Changing an antibody Fv residue by residue against a DUF982 domain-containing protein

The target, a DUF982 domain-containing protein from unclassified Mesorhizobium (possibly one domain of it): MPITVVLNGETEEIGRVADAMDFLQRWPVDRRGPLYRTALKACGAAIAAQMSEEEAIAAFAGFARLTRVVVANDAFGVPANPEQFHKPLEK
The starting binder, an antibody Fv given as heavy chain then light chain: VH: EVQLVESGGGLVQPGGSLRLSCAASGFTFSSYDMNWVRQAPGKGLEWVGFIDTEAYGSTTEYSTSVKGRFTISRDNSKNTLYLQMNSLRAEDTAVYYCARATPYQYFDFWGQGTLVTVSS VL: DIQMTQSPSSLSASVGDRVTITCRASSSINVLHWYQQKPGKAPKLLIYDISTLQSGVPSRFSGSGSGTDYTLTISSLQPEDFATYYCQQSYLWPLTFGQGTKLEIK

Structure prediction before any mutation:
Amino acid sequence: MPITVVLNGETEEIGRVADAMDFLQRWPVDRRGPLYRTALKACGAAIAAQMSEEEAIAAFAGFARLTRVVVANDAFGVPANPEQFHKPLEK
Amino acid sequence: EVQLVESGGGLVQPGGSLRLSCAASGFTFSSYDMNWVRQAPGKGLEWVGFIDTEAYGSTTEYSTSVKGRFTISRDNSKNTLYLQMNSLRAEDTAVYYCARATPYQYFDFWGQGTLVTVSS
Amino acid sequence: DIQMTQSPSSLSASVGDRVTITCRASSSINVLHWYQQKPGKAPKLLIYDISTLQSGVPSRFSGSGSGTDYTLTISSLQPEDFATYYCQQSYLWPLTFGQGTKLEIK
């Protein structure tokens, strides 16, 4: 299920790792803390086939929820559980 | 079992330098972010800084109180974390802990600490 | 930098009491963790991500909060809970701790 996010008043759907990576590359530099870094690492790992795309999207969803960019659910699904965000990344 | 053992603490004069080591075992050291946290006698915890994994360039972040004076490094072949402390001041007197971080930067394992005393 | 302010700085309570410790951030955060430190020992992770108990932590401990205000609650104080408690944010670098709350039993 795609995740709908808002950045700078513009909504986007994030269904693939490429969508998540593009969103992260536009994230404000002064707000790139530990949550951003973890989501970026997960997406990079999935691109490198070191992690599944599903796991990487779950990590991105946690980032998006905790940074409050997720659009409230209306008709299109339930955002990912934030607890998935805490799974350690592996090499 | 996870173990972190700090060493290198001692008495040093203001303006001096000291290098701390943290020997890690019981986990894949190269896969974890590593942190230094300090505690002045009778005071609270203060985060000192962190170093990322080598896979992500071993980038570092520092607290404002030590930035420019302290340098964190790691040697994955020796499973060792280092803290190089330069231009030491009396307010740097503390027990220094080595801490393992999860990806979300909370610290699930800590060493027992090593005492650094900066005094003339 | 995000400053974390704990209250109270210290408190005394009896075994069986309900104890609440608060942590206030200088700006809104959504990621906060709690540590317990006993005298002469290293800190121990108690709660991560506001409310998730670390493995092995008794269920009498709980955490809650959002925005700038967070709490750690001990529902029925035990003698082994004598310690100092610290909150820590990991929303932005530099990572910062609260100044600590010393809990004394009896």

Residues are numbered sequentially along each chain, not by an antibody scheme. The structures and the verdicts here are computed, not measured, and whether any of these designs binds is unknown.

The site combines positive charge with grease. Target Arg31, Arg37, Lys41 and Arg68 supply the charge, while target Pro34, Leu35 and Leu66 offer nonpolar surface. In the starting model, heavy-chain Asp33 and Asp52 both form salt bridges with target Arg37 and Lys41. Heavy-chain Phe50 packs against Arg37, and the CDR-H3 loop lies along target Pro34 and Thr38. The light chain covers Arg31, Gly33 and Pro34 with CDR-L3 and reaches Leu66 and Arg68 through CDR-L1. Each variant below is compared with the incumbent, the best design so far.

Scored heavy-chain p.Asp52Tyr. Verdict: a predicted loss, so the incumbent stays. Asp52, in CDR-H2, forms salt bridges with target Arg37 and Lys41. The variant's interface is not modelled with confidence, so Tyr52 has no contacts to read. A likely reason is charge: Tyr is neutral and cannot replace the salt bridges.

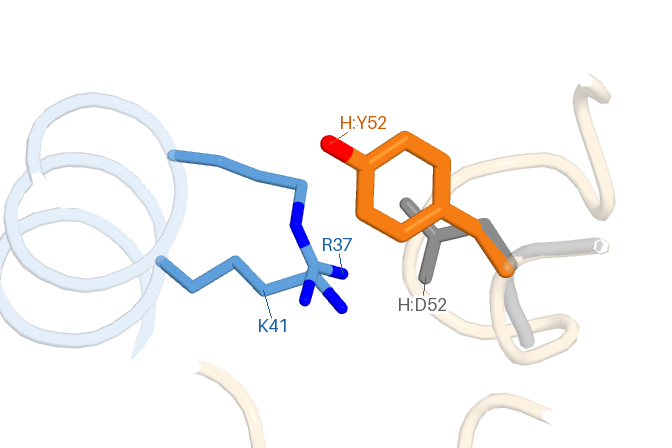
Heavy-chain p.Asp52Tyr near target Arg37 and Lys41, laid onto the earlier pose, with the old side chain gray, the new one orange and target residues blue. The close-ups each come from a single predicted structure, whose polar contacts are dashed; a bond that most other predictions lack is treated as absent in the text.

Should light-chain p.Leu92Thr be made, recognition of the target is predicted to deteriorate greatly; the change is dropped. Leu92, in CDR-L3, packs against target Arg31. No reliable placement emerges for Thr92. Thr is smaller and more polar than Leu, so it probably offers less nonpolar surface to lie against the arginine.

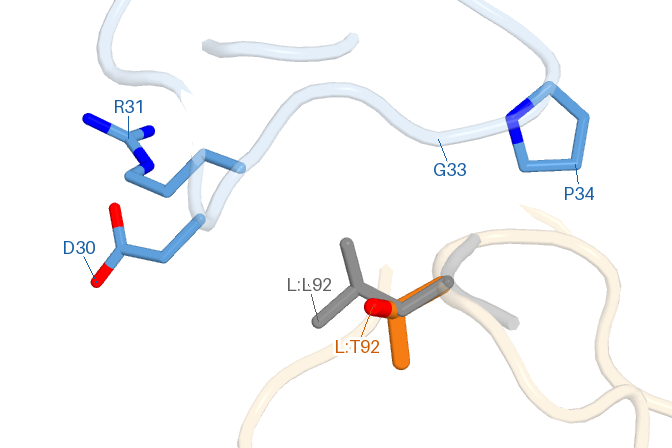
Light-chain p.Leu92Thr, laid onto the earlier pose, with target Asp30, Arg31, Gly33 and Pro34.

From what the model says, heavy-chain p.Pro103Tyr likely diminishes binding, and the incumbent is kept. Pro103, in CDR-H3, hydrogen-bonds through its backbone to target Thr38. The prediction does not settle on a pose for the variant. Tyr lacks the ring that stiffens proline's backbone, which may disturb a contact that the backbone itself makes.

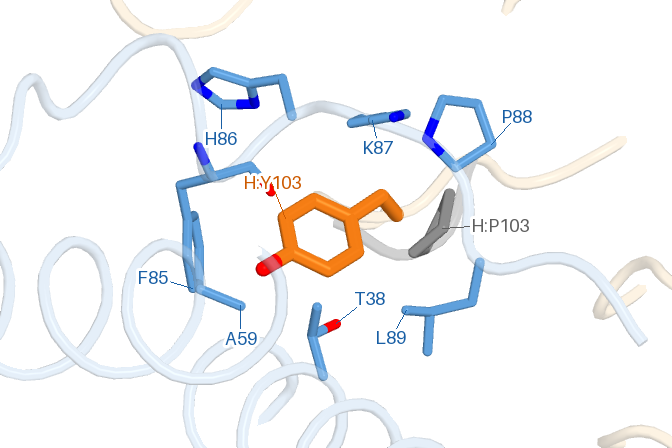
Heavy-chain p.Pro103Tyr, laid onto the earlier pose, with target Thr38, Ala59, Phe85 and nearby residues.

Scored heavy-chain p.Asp52Glu with light-chain p.Asn30Trp and p.Trp93Asp. Verdict: a large predicted loss, and none of the three is carried forward. Asp52 holds its salt bridges with target Arg37 and Lys41. In CDR-L1, the Asn30 side chain hydrogen-bonds to the backbone of target Leu66, packs on that residue and also hydrogen-bonds to Arg68. Trp93, in CDR-L3, packs on target Gly33, Pro34 and Arg37. All three contacts are unresolved in the variant. Glu keeps the negative charge of Asp, whereas Asp93 gives up a broad aromatic surface, but the result cannot be divided among the changes.

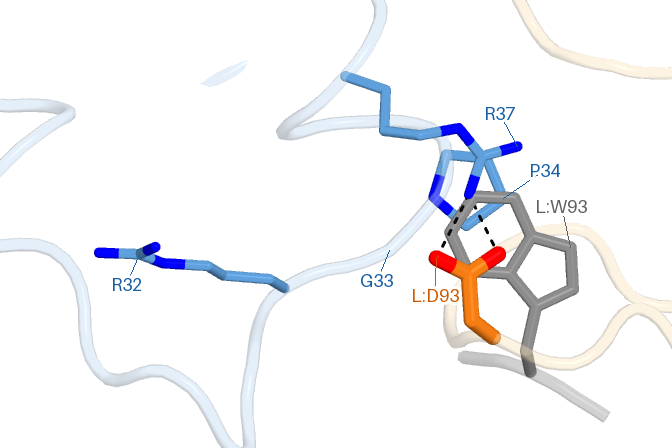
Light-chain p.Trp93Asp with target Arg32, Gly33, Pro34 and Arg37.

Should light-chain p.Trp93Ser be made, recognition of the target is expected to deteriorate greatly, so Trp93 remains. This variant tests the CDR-L3 position alone. Trp93 covers target Gly33, Pro34 and Arg37; Ser93 has no dependable modelled contacts. The probable reason is size and aromaticity, since Ser is too small to cover the same surface.

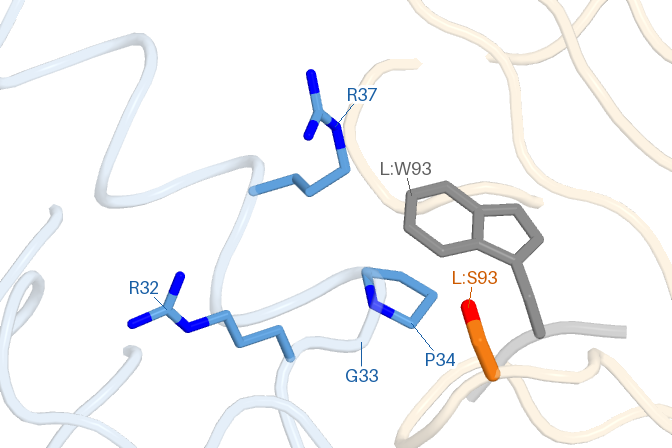
Light-chain p.Trp93Ser with target Arg32, Gly33, Pro34 and Arg37.

From what the model says, light-chain p.Ser90Asn, p.Leu92Lys and p.Leu95Gly together likely diminish binding by a wide margin, and the incumbent stands. All three sit in CDR-L3. Ser90 and Leu95 make only marginal contact with target Pro34, while Leu92 packs on Arg31. The variant's interface cannot be read with confidence. Lys92 would place a positive charge near the positive Arg31, a plausible source of trouble, though the other two changes may contribute.

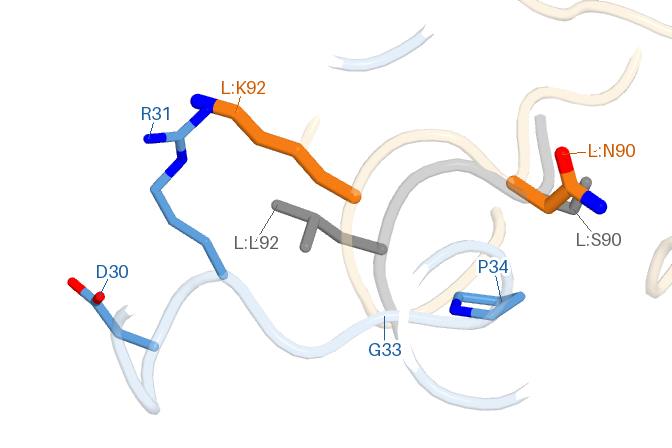
Light-chain p.Leu92Lys and p.Ser90Asn, laid onto the earlier pose, with target Asp30, Arg31, Gly33 and Pro34.

Scored heavy-chain p.Pro103Thr and p.Tyr104Glu with light-chain p.Trp93Ser. Verdict: a large predicted loss, and the incumbent is unchanged. In CDR-H3, Pro103 hydrogen-bonds to target Thr38 through its backbone and Tyr104 packs on the same residue; Trp93 covers Gly33, Pro34 and Arg37. None of the replacements has a trustworthy pose. The Trp93 change is already predicted to be very costly alone, so this variant says little about the other two.

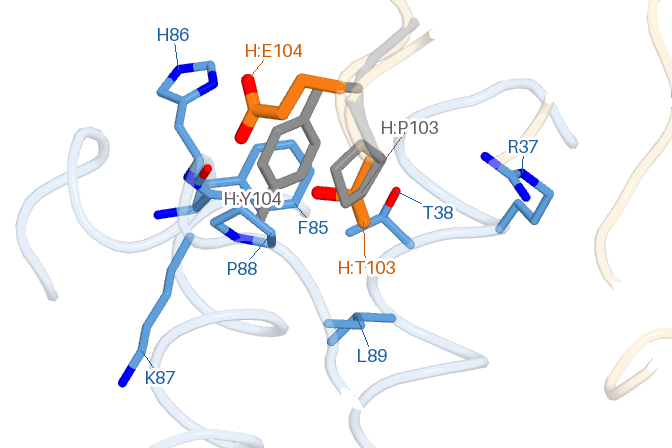
Heavy-chain p.Tyr104Glu and p.Pro103Thr, laid onto the earlier pose, with target Arg37, Thr38, Phe85 and nearby residues.

Should heavy-chain p.Asp33Trp be made, recognition of the target is predicted to improve, and this variant becomes the incumbent. In CDR-H1, Asp33 forms salt bridges with target Arg37 and Lys41; Trp33 makes only slight contact with Arg37 and Thr38. The pose shifts, and heavy-chain Tyr56 now also packs on target Thr38, Ala42 and Met51. Against that, Asp52 loses its salt bridge with Lys41 and heavy-chain Gln105 loses its packing on Pro34. The gain may therefore be indirect, with bulky Trp33 favoring a pose in which Tyr56 is better used.

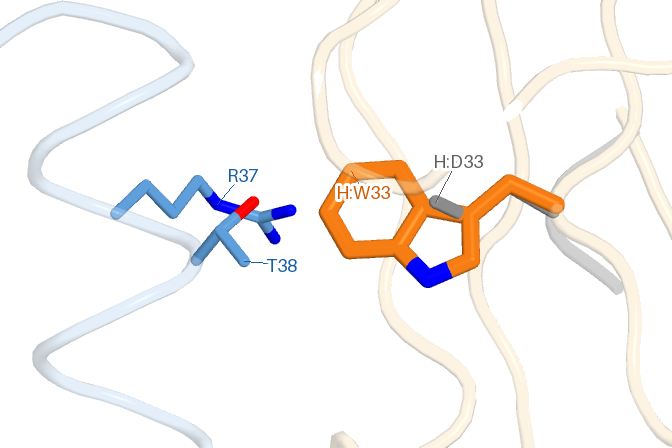
Heavy-chain p.Asp33Trp with target Arg37 and Thr38, the old binder laid onto the new pose.

From what the model says, light-chain p.Thr52Ser likely has no real effect on binding, so the incumbent keeps Thr52. This CDR-L2 residue has no steady contact with the target before or after the change. Ser is also small and polar, so little is altered.

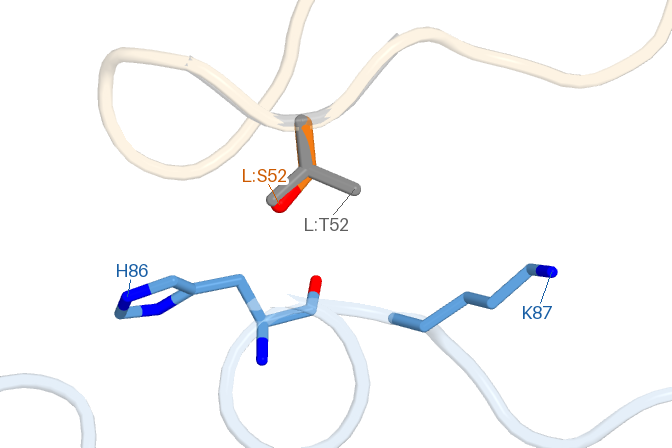
Light-chain p.Thr52Ser with target His86 and Lys87, the old binder laid onto the new pose.

Scored heavy-chain p.Trp33Thr. Verdict: a large predicted loss, and Trp33 stays. Trp33 grazes target Arg37 and Thr38, while Thr33 has no steady contact. Heavy-chain Gln105 regains its packing on Pro34, but Tyr56 and Pro103 both lose theirs on Thr38. Thr lacks the bulk and aromaticity of Trp, which may be what helps to keep Tyr56 against Thr38.

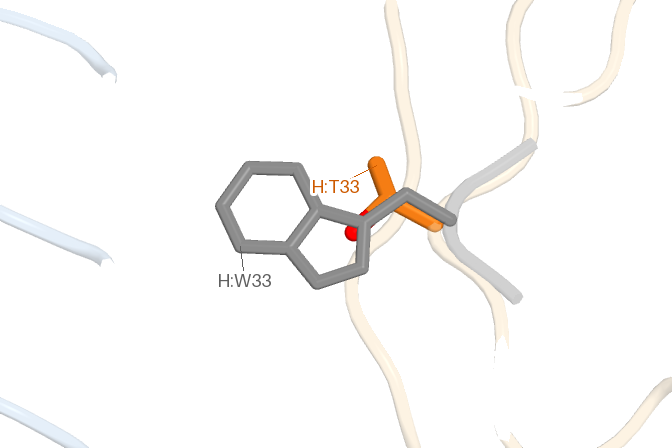
Heavy-chain p.Trp33Thr, the old binder laid onto the new pose, with no target residue close enough to be drawn.

Should heavy-chain p.Phe50Asn be made together with light-chain p.Tyr48Met and p.Ser51Asn, recognition of the target is predicted to improve greatly, and all three changes enter the incumbent. Phe50, in CDR-H2, packs on target Arg37, whereas Asn50 only grazes it. Framework residue 48 and CDR-L2 residue 51 have no steady target contact in either form. In the shifted pose, heavy-chain Thr59 packs on Arg37 but no longer hydrogen-bonds to it, and Gln105 packs on Pro34. Tyr104 loses its packing on Thr38 and its hydrogen bond to the backbone of Ala59. These mixed exchanges do not explain so large a gain, and the credit cannot yet be divided.

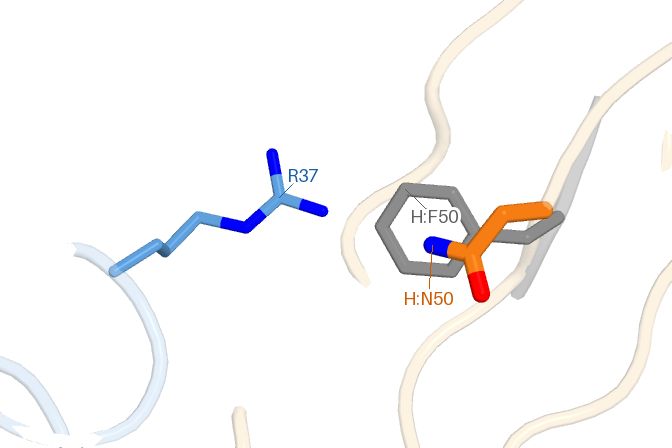
Heavy-chain p.Phe50Asn with target Arg37, the old binder laid onto the new pose.

From what the model says, heavy-chain p.Trp33Asp likely diminishes binding by a wide margin, and the incumbent keeps Trp33. Asp33 does form salt bridges with target Arg37 and Lys41, and Asn50 gains a hydrogen bond to Arg37. Yet Tyr56 loses its packing on Thr38 and its backbone hydrogen bond to Lys41, and heavy-chain Glu61 stops packing on Arg37. As with Thr33, losing the large aromatic side chain goes with losing the Tyr56 contact on Thr38; the added charge does not appear to compensate.

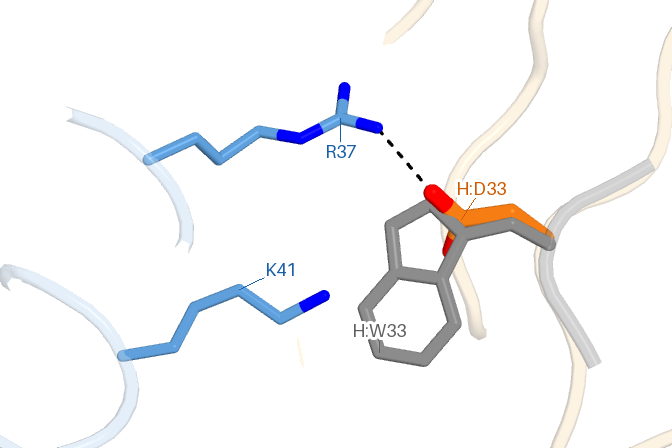
Heavy-chain p.Trp33Asp with target Arg37 and Lys41, the old binder laid onto the new pose.

Scored light-chain p.Met48Tyr. Verdict: neutral by prediction, so the incumbent keeps Met48. The framework Met has no steady target contact, and Tyr48 only grazes target Ala80. The pose shifts, bringing heavy-chain Thr28 against target Glu83 and heavy-chain Tyr32 against Pro82, without a predicted benefit. Since restoring Tyr costs nothing noticeable, Met48 is probably not what drove the earlier three-part gain.

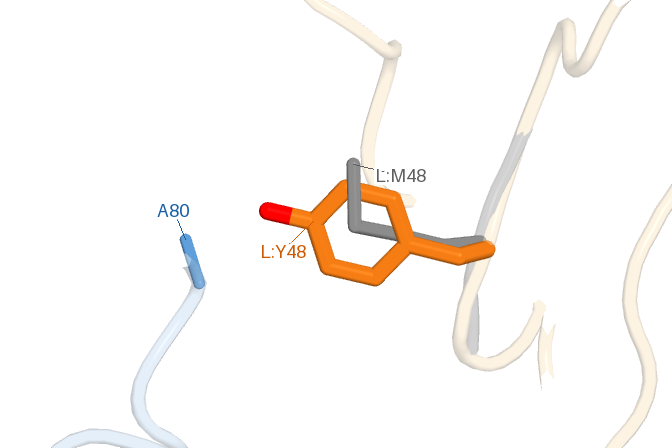
Light-chain p.Met48Tyr with target Ala80, the old binder laid onto the new pose.

Should heavy-chain p.Tyr56Val, p.Thr59Ile and p.Tyr104Ile be made together, recognition of the target is predicted to deteriorate greatly; the incumbent is retained. In CDR-H2, Tyr56 packs on target Thr38, Lys41, Ala42 and Met51, but Val56 reaches only Lys41. Thr59 packs on Arg37 and hydrogen-bonds to Lys41, but Ile59 merely grazes Arg37. In CDR-H3, Tyr104 packs on Leu35, Gly62, Leu66 and Phe85; Ile104 keeps Leu35 and Phe85 and adds His86, but loses Gly62 and Leu66. Light-chain Asn30 also loses its contacts with Thr67. The smaller, nonaromatic replacements for Tyr probably cover less surface, though the three effects cannot be separated.

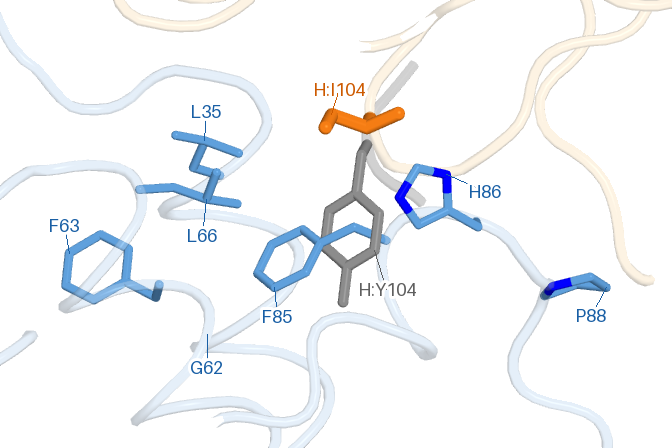
Heavy-chain p.Tyr104Ile with target Leu35, Gly62, Leu66, Phe85 and nearby residues.

From what the model says, light-chain p.Val31Thr likely enhances binding, and the variant becomes the incumbent. In CDR-L1, Val31 only skims target Leu35 and Leu66, while Thr31 packs on Leu66. With the shift in pose, heavy-chain Tyr104 again packs on Thr38 and its side chain hydrogen-bonds to the backbone of Ala59. Val and Thr are similar in size, so the added polarity may matter, perhaps through the new pose.

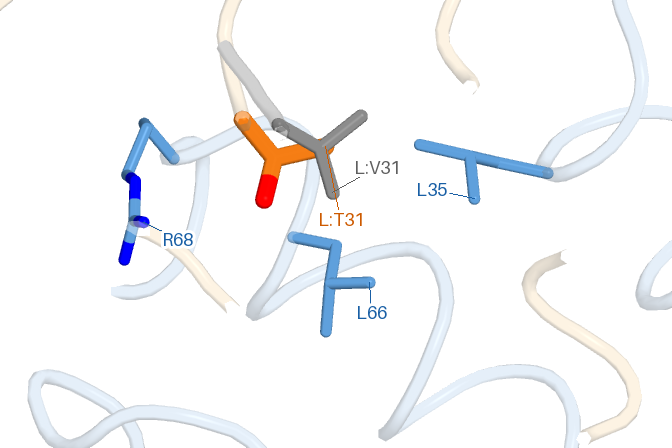
Light-chain p.Val31Thr with target Leu35, Leu66 and Arg68.

Scored light-chain p.Asn30Gln. Verdict: neutral by prediction, and Asn30 is retained. Both residues pack on target Thr67 and Arg68 and hydrogen-bond to Arg68 through their own backbone. Gln30 loses the side-chain hydrogen bond to the backbone of Thr67, and light-chain Tyr91 loses one to Arg31. Gln is a slightly longer side chain of the same polar type, which may be why the position tolerates it.

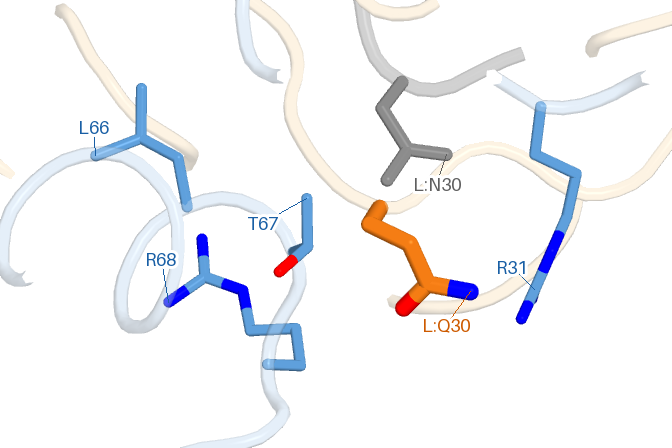
Light-chain p.Asn30Gln with target Arg31, Leu66, Thr67 and Arg68.

Should light-chain p.Thr31Tyr, p.Asp49Ile and p.Thr52Trp be made together, recognition of the target is predicted to deteriorate greatly, so the incumbent stands. Thr31 packs on target Leu66. Asp49, in CDR-L2, packs on Leu66 and forms a salt bridge with Arg68, and Thr52 has no steady contact. The variant yields no interface worth interpreting. Ile49 cannot supply the charge for that salt bridge, a likely part of the loss, but two bulky aromatic residues arrive with it.

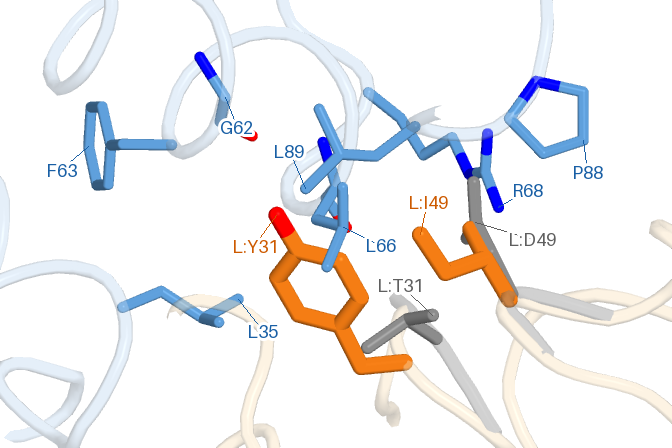
Light-chain p.Thr31Tyr and p.Asp49Ile, laid onto the earlier pose, with target Leu35, Leu66, Arg68 and nearby residues.

From what the model says, light-chain p.Asp49Trp likely diminishes binding by a wide margin, and the incumbent keeps Asp49. This variant tests the position alone. Trp49 still packs on target Leu66 and gains contacts with Asn81, Pro82 and Glu83, but the salt bridge with Arg68 is gone. The pose shifts, and heavy-chain Asp52 loses its salt bridge with Lys41 while Tyr104 loses its hydrogen bond to Ala59. New surface contact does not seem to make up for the lost charge.

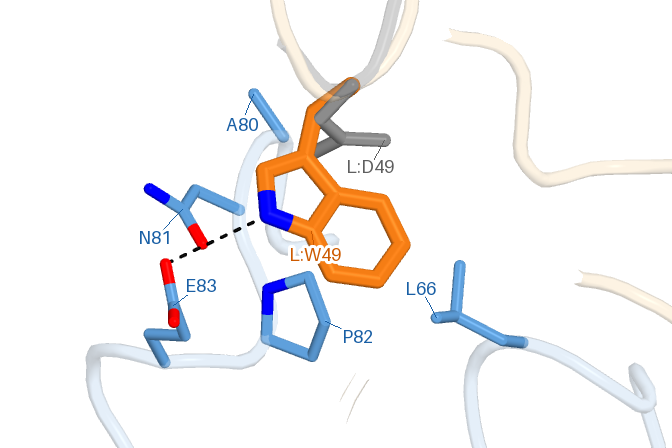
Light-chain p.Asp49Trp with target Leu66, Asn81, Pro82, Glu83 and Ala80, the old binder laid onto the new pose.

The best design overall is thus the incumbent carrying light-chain Thr31. It differs from the starting binder by heavy-chain p.Asp33Trp and p.Phe50Asn and light-chain p.Val31Thr, p.Tyr48Met and p.Ser51Asn, and is predicted to bind far better.

The final binder, heavy chain then light chain: VH: EVQLVESGGGLVQPGGSLRLSCAASGFTFSSYWMNWVRQAPGKGLEWVGNIDTEAYGSTTEYSTSVKGRFTISRDNSKNTLYLQMNSLRAEDTAVYYCARATPYQYFDFWGQGTLVTVSS VL: DIQMTQSPSSLSASVGDRVTITCRASSSINTLHWYQQKPGKAPKLLIMDINTLQSGVPSRFSGSGSGTDYTLTISSLQPEDFATYYCQQSYLWPLTFGQGTKLEIK

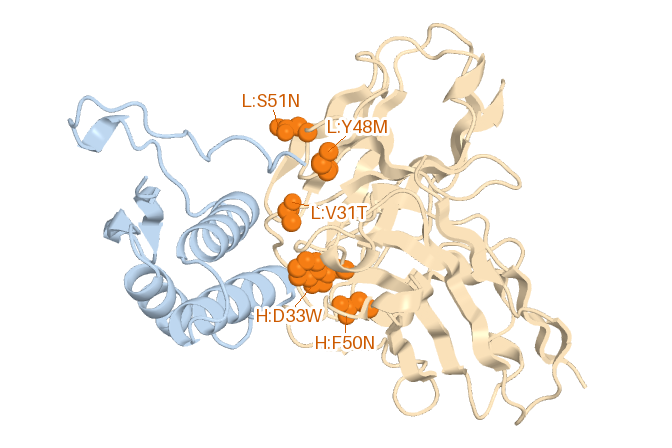
The whole final complex, with the target pale blue, the binder pale orange and the side chains that differ from the start as orange spheres.

What this target wants, as far as the predictions show, is negative charge at chosen points and broad side chains between them. Heavy-chain 52 favors Asp, facing target Arg37 and Lys41, and light-chain 49 favors Asp, facing Arg68. Charge is not welcome everywhere: at heavy-chain 33 the predictions favor Trp over Asp, even though Asp makes salt bridges there. Light-chain 93 calls for Trp over Gly33, Pro34 and Arg37, and light-chain 92 for a nonpolar Leu against Arg31. Heavy-chain Tyr56 and Tyr104 appear to provide useful aromatic cover, and Thr59 both packs and hydrogen-bonds, but these three were replaced only in combinations. Heavy-chain 103 favors Pro over Tyr. Light-chain 31 favors a small polar Thr over Val, while light-chain 30 accepts Asn or Gln. Heavy-chain Asn50 and light-chain Asn51 belong to a strongly favored combination whose credit remains shared. The things to avoid are trimming Trp93 or Trp33, removing the acids at heavy-chain 52 or light-chain 49, and judging a change by its new contacts alone.